A minibinder against an archaeal DUF192 domain-containing protein

The surface that this 66-residue minibinder covers on its target, a DUF192 domain-containing protein from Archaea, is largely hydrophobic. A target helix offers isoleucine and alanine side chains, while loops present several phenylalanines along with methionine, leucine, histidine, tyrosine and aspartate. In the starting design, the binder's first helix lies along the aromatic loops, and its second helix meets the target helix and the loop that follows it. All structures and binding outcomes described here are computational estimates, and none has been measured.

Target sequence: MIKNTTKNFVIIKKAKICRSIICKACGFMFRLQTPDYAQVFIFNNERKIDLHMFFVFFPIDVLFLDKDKKVVEIKKNFEPFAYYSPKVKAQYIVELPVGMLKKTKVGDNIGFG

Starting binder sequence: GEEAEEAFLEEFEQFAKFVLRQYPDDEEEVEELFKKVFEQMRRRVSPRVVRRAKRRLRRVRRAARQ

Modelled complex:
């Protein structure tokens, strides 16, 4: 479950935690349909984390979270086959089907796990 | 067709560049990642396309060592 704890609502009920490089690099690759779950990429430290959508066939929304799980950057409607280099460092990435963020904004805290 | 095949190989090349740039110090896990990606490719494209993708990976890896 992914929750906006600042605004007290559930963003999405299902989440997959990705710790390995394989899980993080593959993401939603080669899936034919938009998933019904989020993916959470966990890194050991804050760093600039580039993202790719190569071989991903549907758009997603993305949250970049700092070490305290606060939203520091949002990429909405990240399109198939695109590449994104964020402006800020993050330690967690949440990839979601489009449209789940609702009122979520930079500065909100996110709960998962 | 050949245009679709070339577009696929270009996407793979961009993915390979991304992986090598993002995880430069994780050679063993990166090797395992590409093995899994090729397993997925074999289910979707011909053996010829898989062989061409492997050649692209070798080229990208050589360029990254420069």
């Amino acid at each position: 479950m992914i929750k906006n704890t600042t605004k007290n609502f559930v963003i999405i009920k299902k989440a997959k935690i990705c710790r390995s490089i394989i899980c993080k690099a593959c993401g939603f690759m080669f899936r034919l349909q938009t998933p019904d779950y989020a993916q959470v990429f966990i890194f050991n430290n804050e760093r600039k984390i580039d993202l790719h959508m190569f071989f991903v066939f549907f758009p997603i929304d993305v949250l970049f979270l700092d070490k305290d799980k606060k939203v520091v950057e949002i990429k909405k409607n990240f399109e198939p086959f695109a590449y994104y280099s964020p402006k800020v460092k993050a330690q967690y990435i949440v990839e979601l089907p489009v449209g789940m963020l609702k009122k979520t904004k930079v500065g909100d805290n996110i709960g998962f796990g | 067709g050949e245009e679709a095949e070339e577009a696929f190989l270009e996407e793979f090349e961009q993915f390979a560049k991304f992986v090598l740039r993002q995880y430069p110090d994780d050679e063993e896990e990166v090797e395992e990642l590409f093995k899994k990606v090729f397993e997925q490719m074999r289910r979707r494209v011909s053996p010829r396309v898989v062989r061409r993708a492997k050649r692209r990976l070798r080229r990208v890896r050589r360029a990254a060592r420069q």

Each step makes one or more replacements in the current lead, the best binder so far, and is judged against it.

Step 1 makes the replacements F15H/E29F/E32V/L33F. Binder F15, in the first helix, rests against target M29, H52 and F54. The other three, in the second helix, together cover target I21, I22 and A25, and binder E29 hydrogen-bonds to the I21 backbone. The set is predicted to diminish binding and is dropped. The variant cannot be placed reliably on the target. A more polar ring at position 15 or crowding at the target helix could be responsible, but the effects cannot be separated.

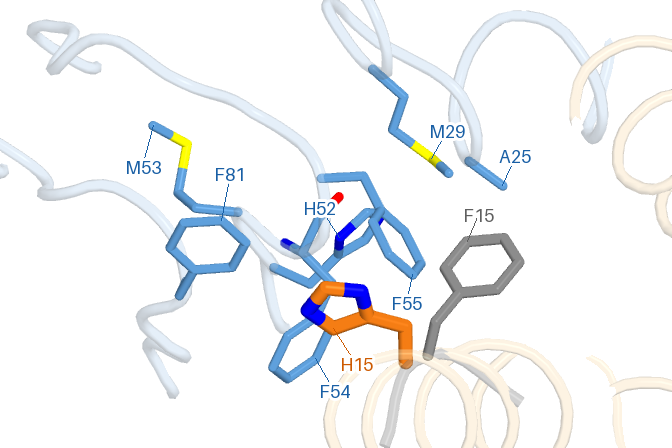
F15H, with the variant laid onto the earlier design's pose, shows the old side chain in gray, the new one in orange and target residues, including M29, H52 and F54, in blue. Each close-up shows one of several predicted models, with close polar atoms joined by dashes; only those that persist from model to model count as bonds in the text.

Step 2 pairs Q14R/K36V. Binder Q14 touches target F54 from the first helix, and binder K36 touches target I22 from the second. The pair is predicted to stabilize the complex and enters the current lead. Binder R14 stays on target F54, binder V36 makes no consistent contact, and binder E11 gains a hydrogen bond to the backbone of target F55. Arginine's flat, charged end may suit the aromatic ring, although neither replacement can be credited alone.

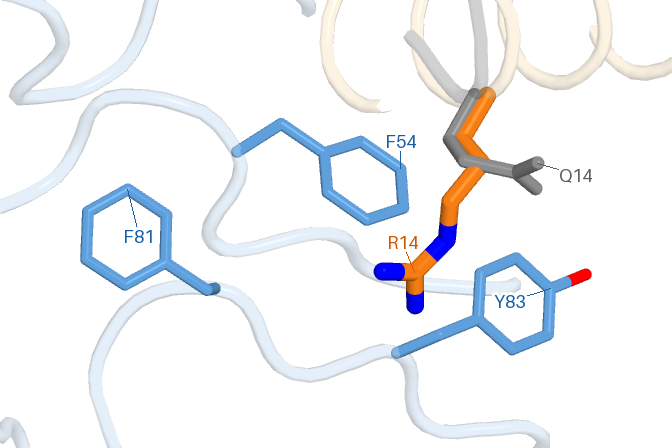
Q14R is shown with target F54, F81 and Y83.

Step 3 tries L33Y, at a second-helix leucine that sits against target I22 and A25. By the model, this variant is far less likely to bind, so leucine stays. No dependable bound arrangement emerges. The space against the target helix probably fits a compact aliphatic group better than a long ring with a polar tip.

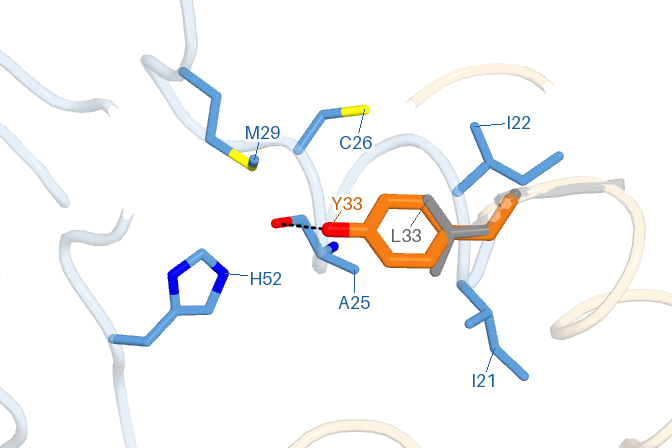
L33Y is shown beside target I21, I22, A25 and C26.

Step 4 introduces F18H in the first helix, where the phenylalanine lies against target D50, L51, H52 and Y83. The replacement is predicted to boost binding and is carried forward. Histidine keeps the same partners, but contacts shift along the helix. Binder F8 and F12 gain target F54 and binder R14 gains target Y83, while binder E11 and F12 lose target F55. The benefit may come from this resettling and so depend on the surrounding sequence.

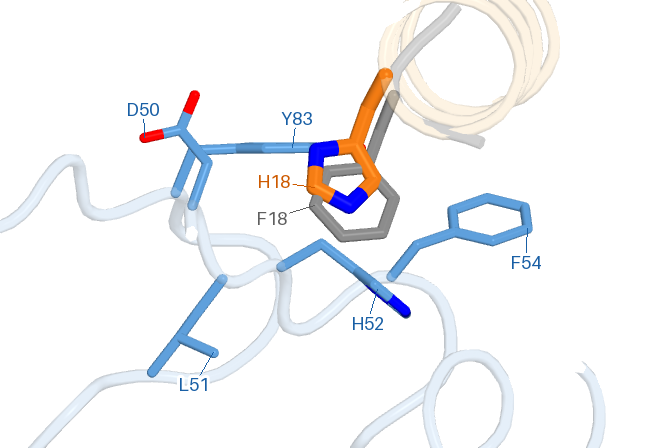
F18H appears among target D50, L51, H52 and Y83.

Step 5, E32D, shortens an acidic side chain of the second helix that leans on target I22. Predicted binding is essentially unchanged, and the current lead keeps glutamate. The aspartate only grazes I22, which suggests that this contact contributes little.

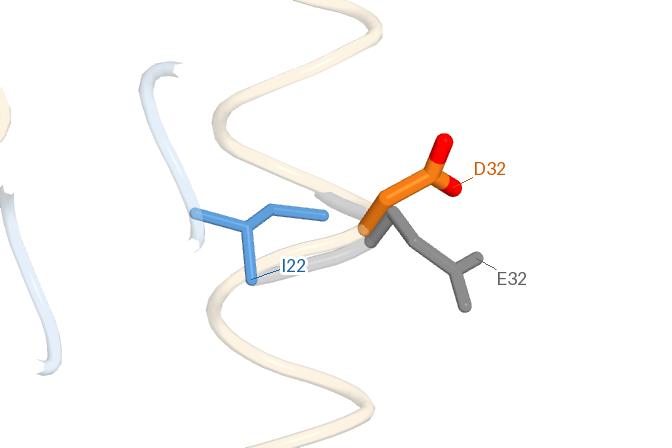
E32D is shown next to target I22.

Step 6 combines F15L/E29I. Binder F15 contacts target M29, H52 and F54, and in this lead its backbone also hydrogen-bonds to target Y83. Binder E29 lies on target I21 and I22 and bonds to the I21 backbone. The combination is predicted to destabilize the complex greatly and is set aside. Its position on the target is uncertain. Leucine may be unable to fill the space of an aromatic ring, though the replacement at position 29 could also contribute.

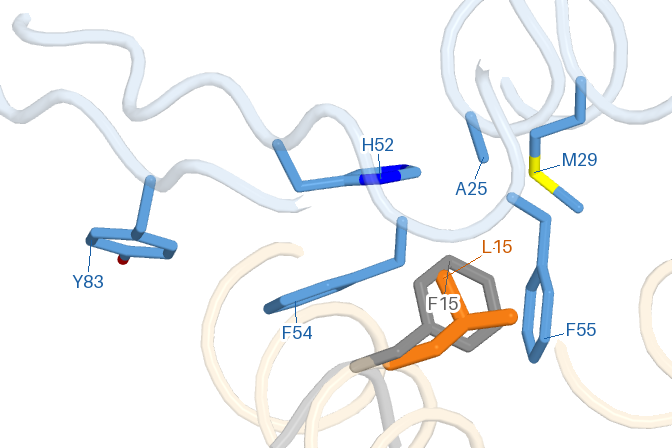
F15L is shown with target M29, H52, F54 and Y83.

Step 7 makes Q40V, at a second-helix glutamine that touches target F30. A large drop in binding is predicted, and glutamine is retained. Valine still touches F30, but the first helix shifts: binder F8 and F12 leave target F54, binder E11 and F12 regain target F55, and binder R14 moves from target Y83 to F54. These exchanges do not clearly explain so large a loss. A short, beta-branched side chain may be poorly suited to this helical position.

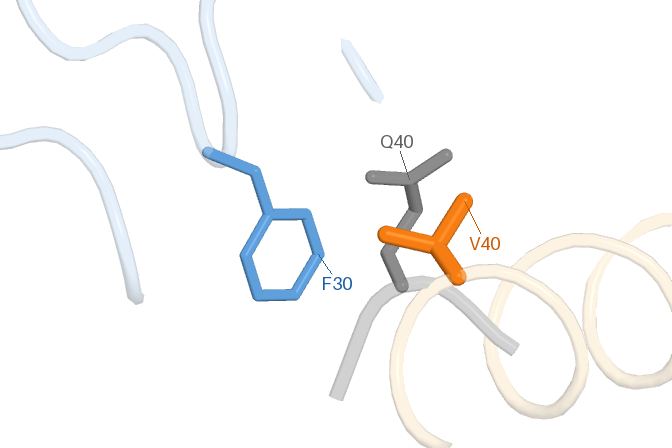
Q40V is shown beside target F30.

Step 8 brings in E11T, where the first-helix glutamate lies against target F54 and F81. The variant is more likely to bind, by the model, and becomes the current lead. Threonine touches both rings and target F55 as well, and binder H18 gains a hydrogen bond to target Y83. Binder F12 moves from target F54 to F55, binder R14 moves from target Y83 to F54, and binder F8 loses target F54. A small, uncharged side chain is plausibly easier to bury among phenylalanines than a carboxylate.

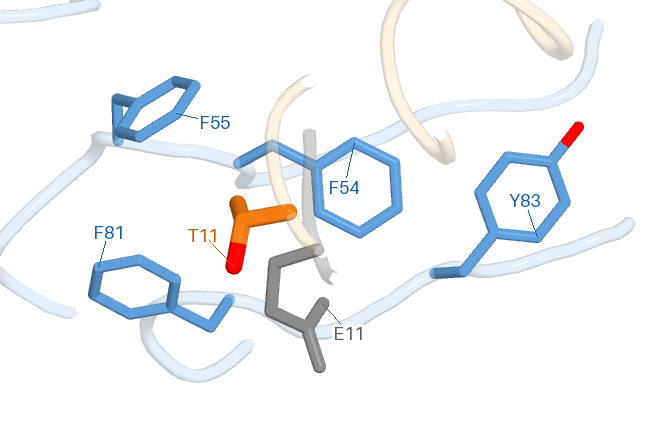
E11T appears among target F54, F55 and F81.

Step 9 applies R21L/Y23K/E29D/L33E. Binder R21 brushes target Y83. Binder Y23, in the loop between the helices, touches target I21, as does binder E29 with its hydrogen bond to the backbone, and binder L33 meets target I22 and A25. Together the replacements are predicted to diminish binding sharply, and none is kept. The model finds no convincing way to seat the variant. New charges against the hydrophobic target helix are a likely cause, though no single replacement is isolated.

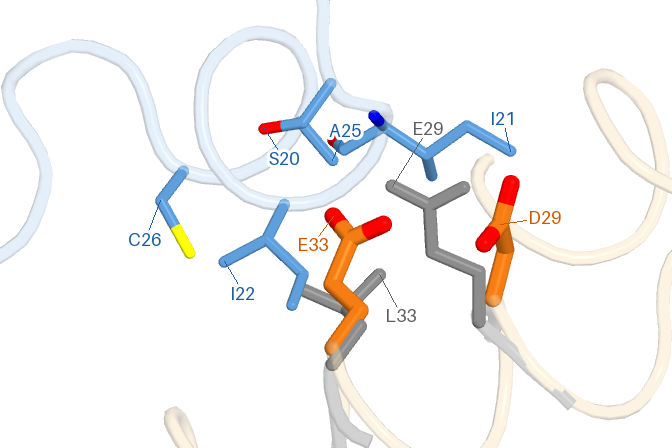
L33E and E29D are shown near target I21, I22 and A25, with the variant laid onto the earlier design's pose.

Step 10 alters both helices with F15R/Q40Y. Binder F15 is surrounded by target M29, H52 and F54, while binder Q40 rests on target F30. The model makes this variant much less likely to bind, and the current lead stands. Its contacts cannot be assigned with confidence. Burying a charge in place of the F15 ring would probably be costly, and the tyrosine's share in the result is unknown.

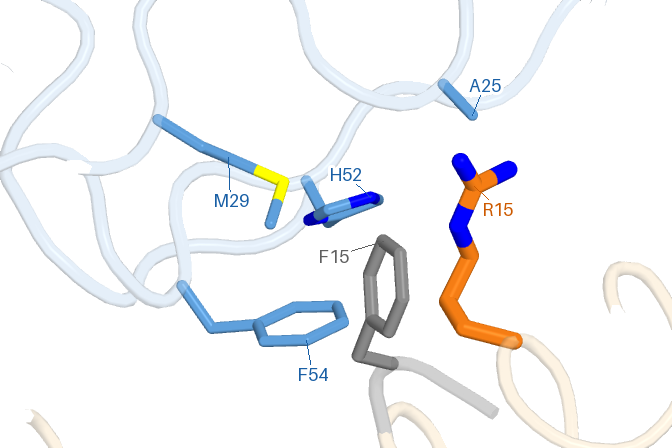
F15R is shown with target A25, M29, H52 and F54.

Step 11, H18F, restores the original ring where histidine now touches target D50, H52 and Y83 and hydrogen-bonds to Y83. The predicted stability of the complex is about the same, so histidine remains. Phenylalanine gives up the hydrogen bond but adds target L51, and binder L33 gains target I21. With threonine now at binder position 11, extra nonpolar contact may roughly balance the lost bond.

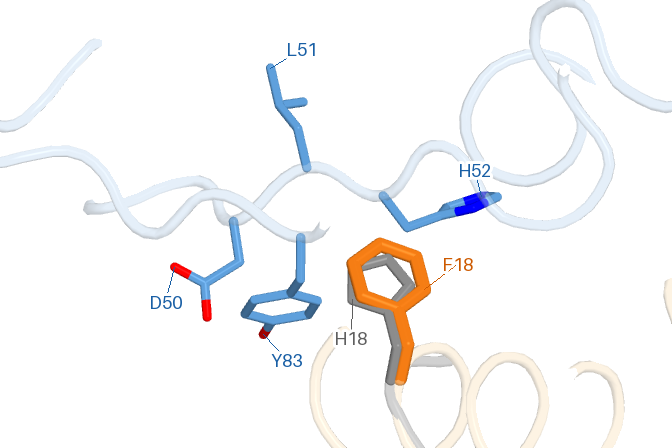
H18F is shown with target D50, L51, H52 and Y83.

Step 12 places R44F at the end of the second helix, where arginine lies against target F30 and hydrogen-bonds to its backbone. By the model, binding is about as likely as before, and the replacement is not adopted. Phenylalanine touches target F30 and L32. Binder R21 also gains a hydrogen bond to target Y83, and binder L33 reaches target I21. The new contacts seem to offset the lost backbone bond without exceeding it.

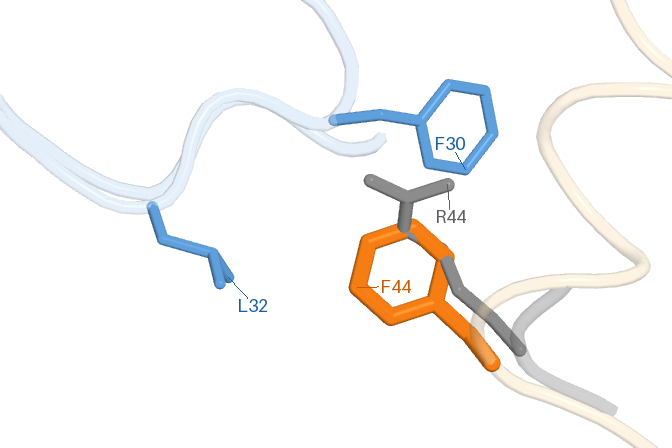
R44F is shown beside target F30 and L32.

Step 13 tests E29D alone, at the glutamate that touches target I21 and bonds to its backbone. Little change in binding is predicted, and the current lead is kept. Aspartate holds the contact but loses the hydrogen bond, which therefore appears dispensable. This also suggests that E29D by itself does not account for the loss in step 9.

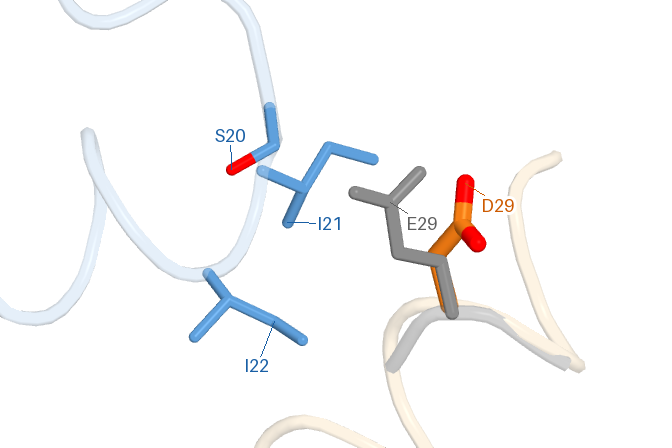
E29D appears alongside target S20, I21 and I22.

Step 14 makes R21F, near the end of the first helix, where arginine has only a glancing contact with target Y83. It is predicted to destabilize the complex and is discarded. The new ring merely skims target D50, although binder Y23 gains target F43. Phenylalanine finds little to cover here, and removing a positive charge near the acidic D50 may also carry a cost.

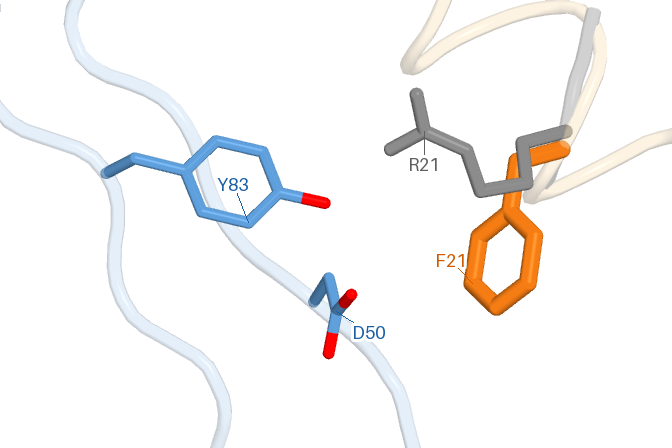
R21F is shown with target D50 and Y83.

Step 15 changes the next residue with Q22H. The glutamine hydrogen-bonds to the backbone of target D50. This replacement is predicted to diminish binding greatly, so glutamine stays. Histidine touches D50 and still hydrogen-bonds to it, though no longer to its backbone, and binder R21 gains a bond to target Y83. The contacts alone do not explain the size of the loss, but the flexible amide may meet the backbone with a geometry that a ring cannot match.

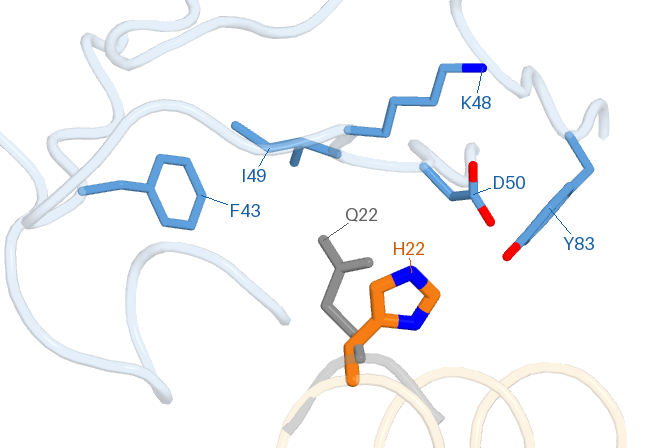
Q22H is shown near target K48, I49, D50 and Y83.

Step 16 combines T11E/F15M/Y23F/V45A. Binder T11 touches target F54, F55 and F81, and binder F15 touches target M29, H52 and F54. Of the binder's loop residues, Y23 meets target I21 and V45 has no lasting contact. The variant is far less likely to bind, by the model, and is rejected. No trustworthy bound structure results. Reversing the favorable replacement of step 8 and removing the F15 ring are both plausible causes, but their shares are unresolved.

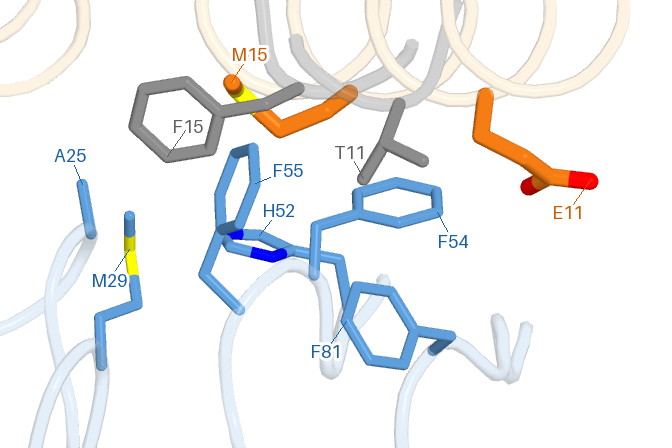
F15M and T11E are shown with target M29, H52, F54, F55 and F81.

Step 17 combines H18F/F38Y/Q40M/R43P. Binder H18 touches target D50, H52 and Y83, with a hydrogen bond to Y83, and binder Q40 touches target F30. Binder F38 and R43, in the second helix, make no consistent target contact. The set is predicted to stabilize the complex and becomes the current lead. Binder F18 trades the hydrogen bond for contact with target L51, and binder M40 spans target M29 and F30. Binder F8 and M41 also reach F30, while binder Y38 and P43 stay off the interface. A fuller hydrophobic enclosure of target F30 is a plausible reason, especially as H18F alone is neutral in step 11. Methionine is not tested alone, however, and the tyrosine or the proline could act by reshaping the binder.

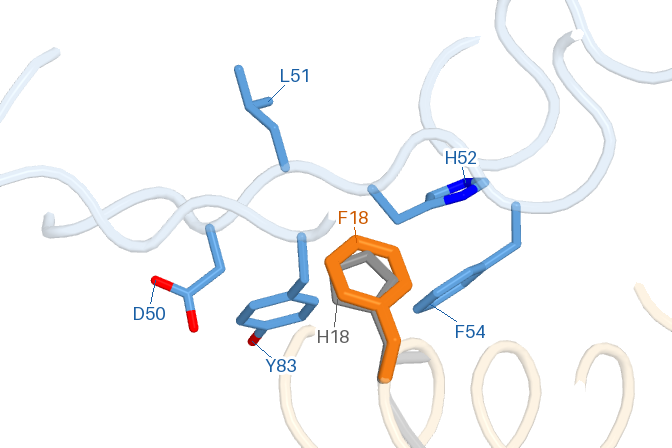
H18F appears among target D50, L51, H52, F54 and Y83.

The design from step 17 is the best overall. By the model it is far more likely to bind than the starting design, and its interface is predicted with confidence. It carries E11T/Q14R/K36V/F38Y/Q40M/R43P, with position 18 back at its original phenylalanine.

Final binder sequence: GEEAEEAFLETFERFAKFVLRQYPDDEEEVEELFKVVYEMMRPRVSPRVVRRAKRRLRRVRRAARQ

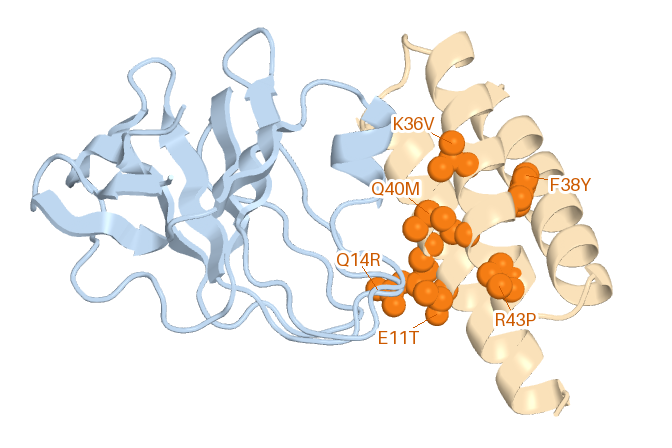
The whole final complex is shown with the target in pale blue, the binder in pale orange and the side chains that differ from the start as orange spheres.

The predictions favor a first helix that meets the target's aromatic loops with rings and avoids placing an acid among them. Binder F15 lies against target M29, H52 and F54, and every variant lacking it fares worse, although each carries other replacements too. Position 18 accepts phenylalanine or histidine against target D50, H52 and Y83. Position 11 favors threonine over glutamate among target F54, F55 and F81, and position 22 favors glutamine over histidine at the backbone of target D50. Arginine fits at position 14, against target F54, and is preferred to phenylalanine at position 21.

Along the second helix, the predictions favor leucine at position 33, against target I22 and A25. Tyrosine is best avoided there, and probably a charge as well. Position 40 favors a long, flexible side chain over valine, with methionine reaching target M29 and F30 in the best design. Positions 29, 32 and 44 are more tolerant, accepting aspartate at the first two and phenylalanine at the third, even where a hydrogen bond is lost. Overall, the predictions favor well-fitted nonpolar cover for the target's hydrophobic side chains, together with a glutamine placed to meet its backbone.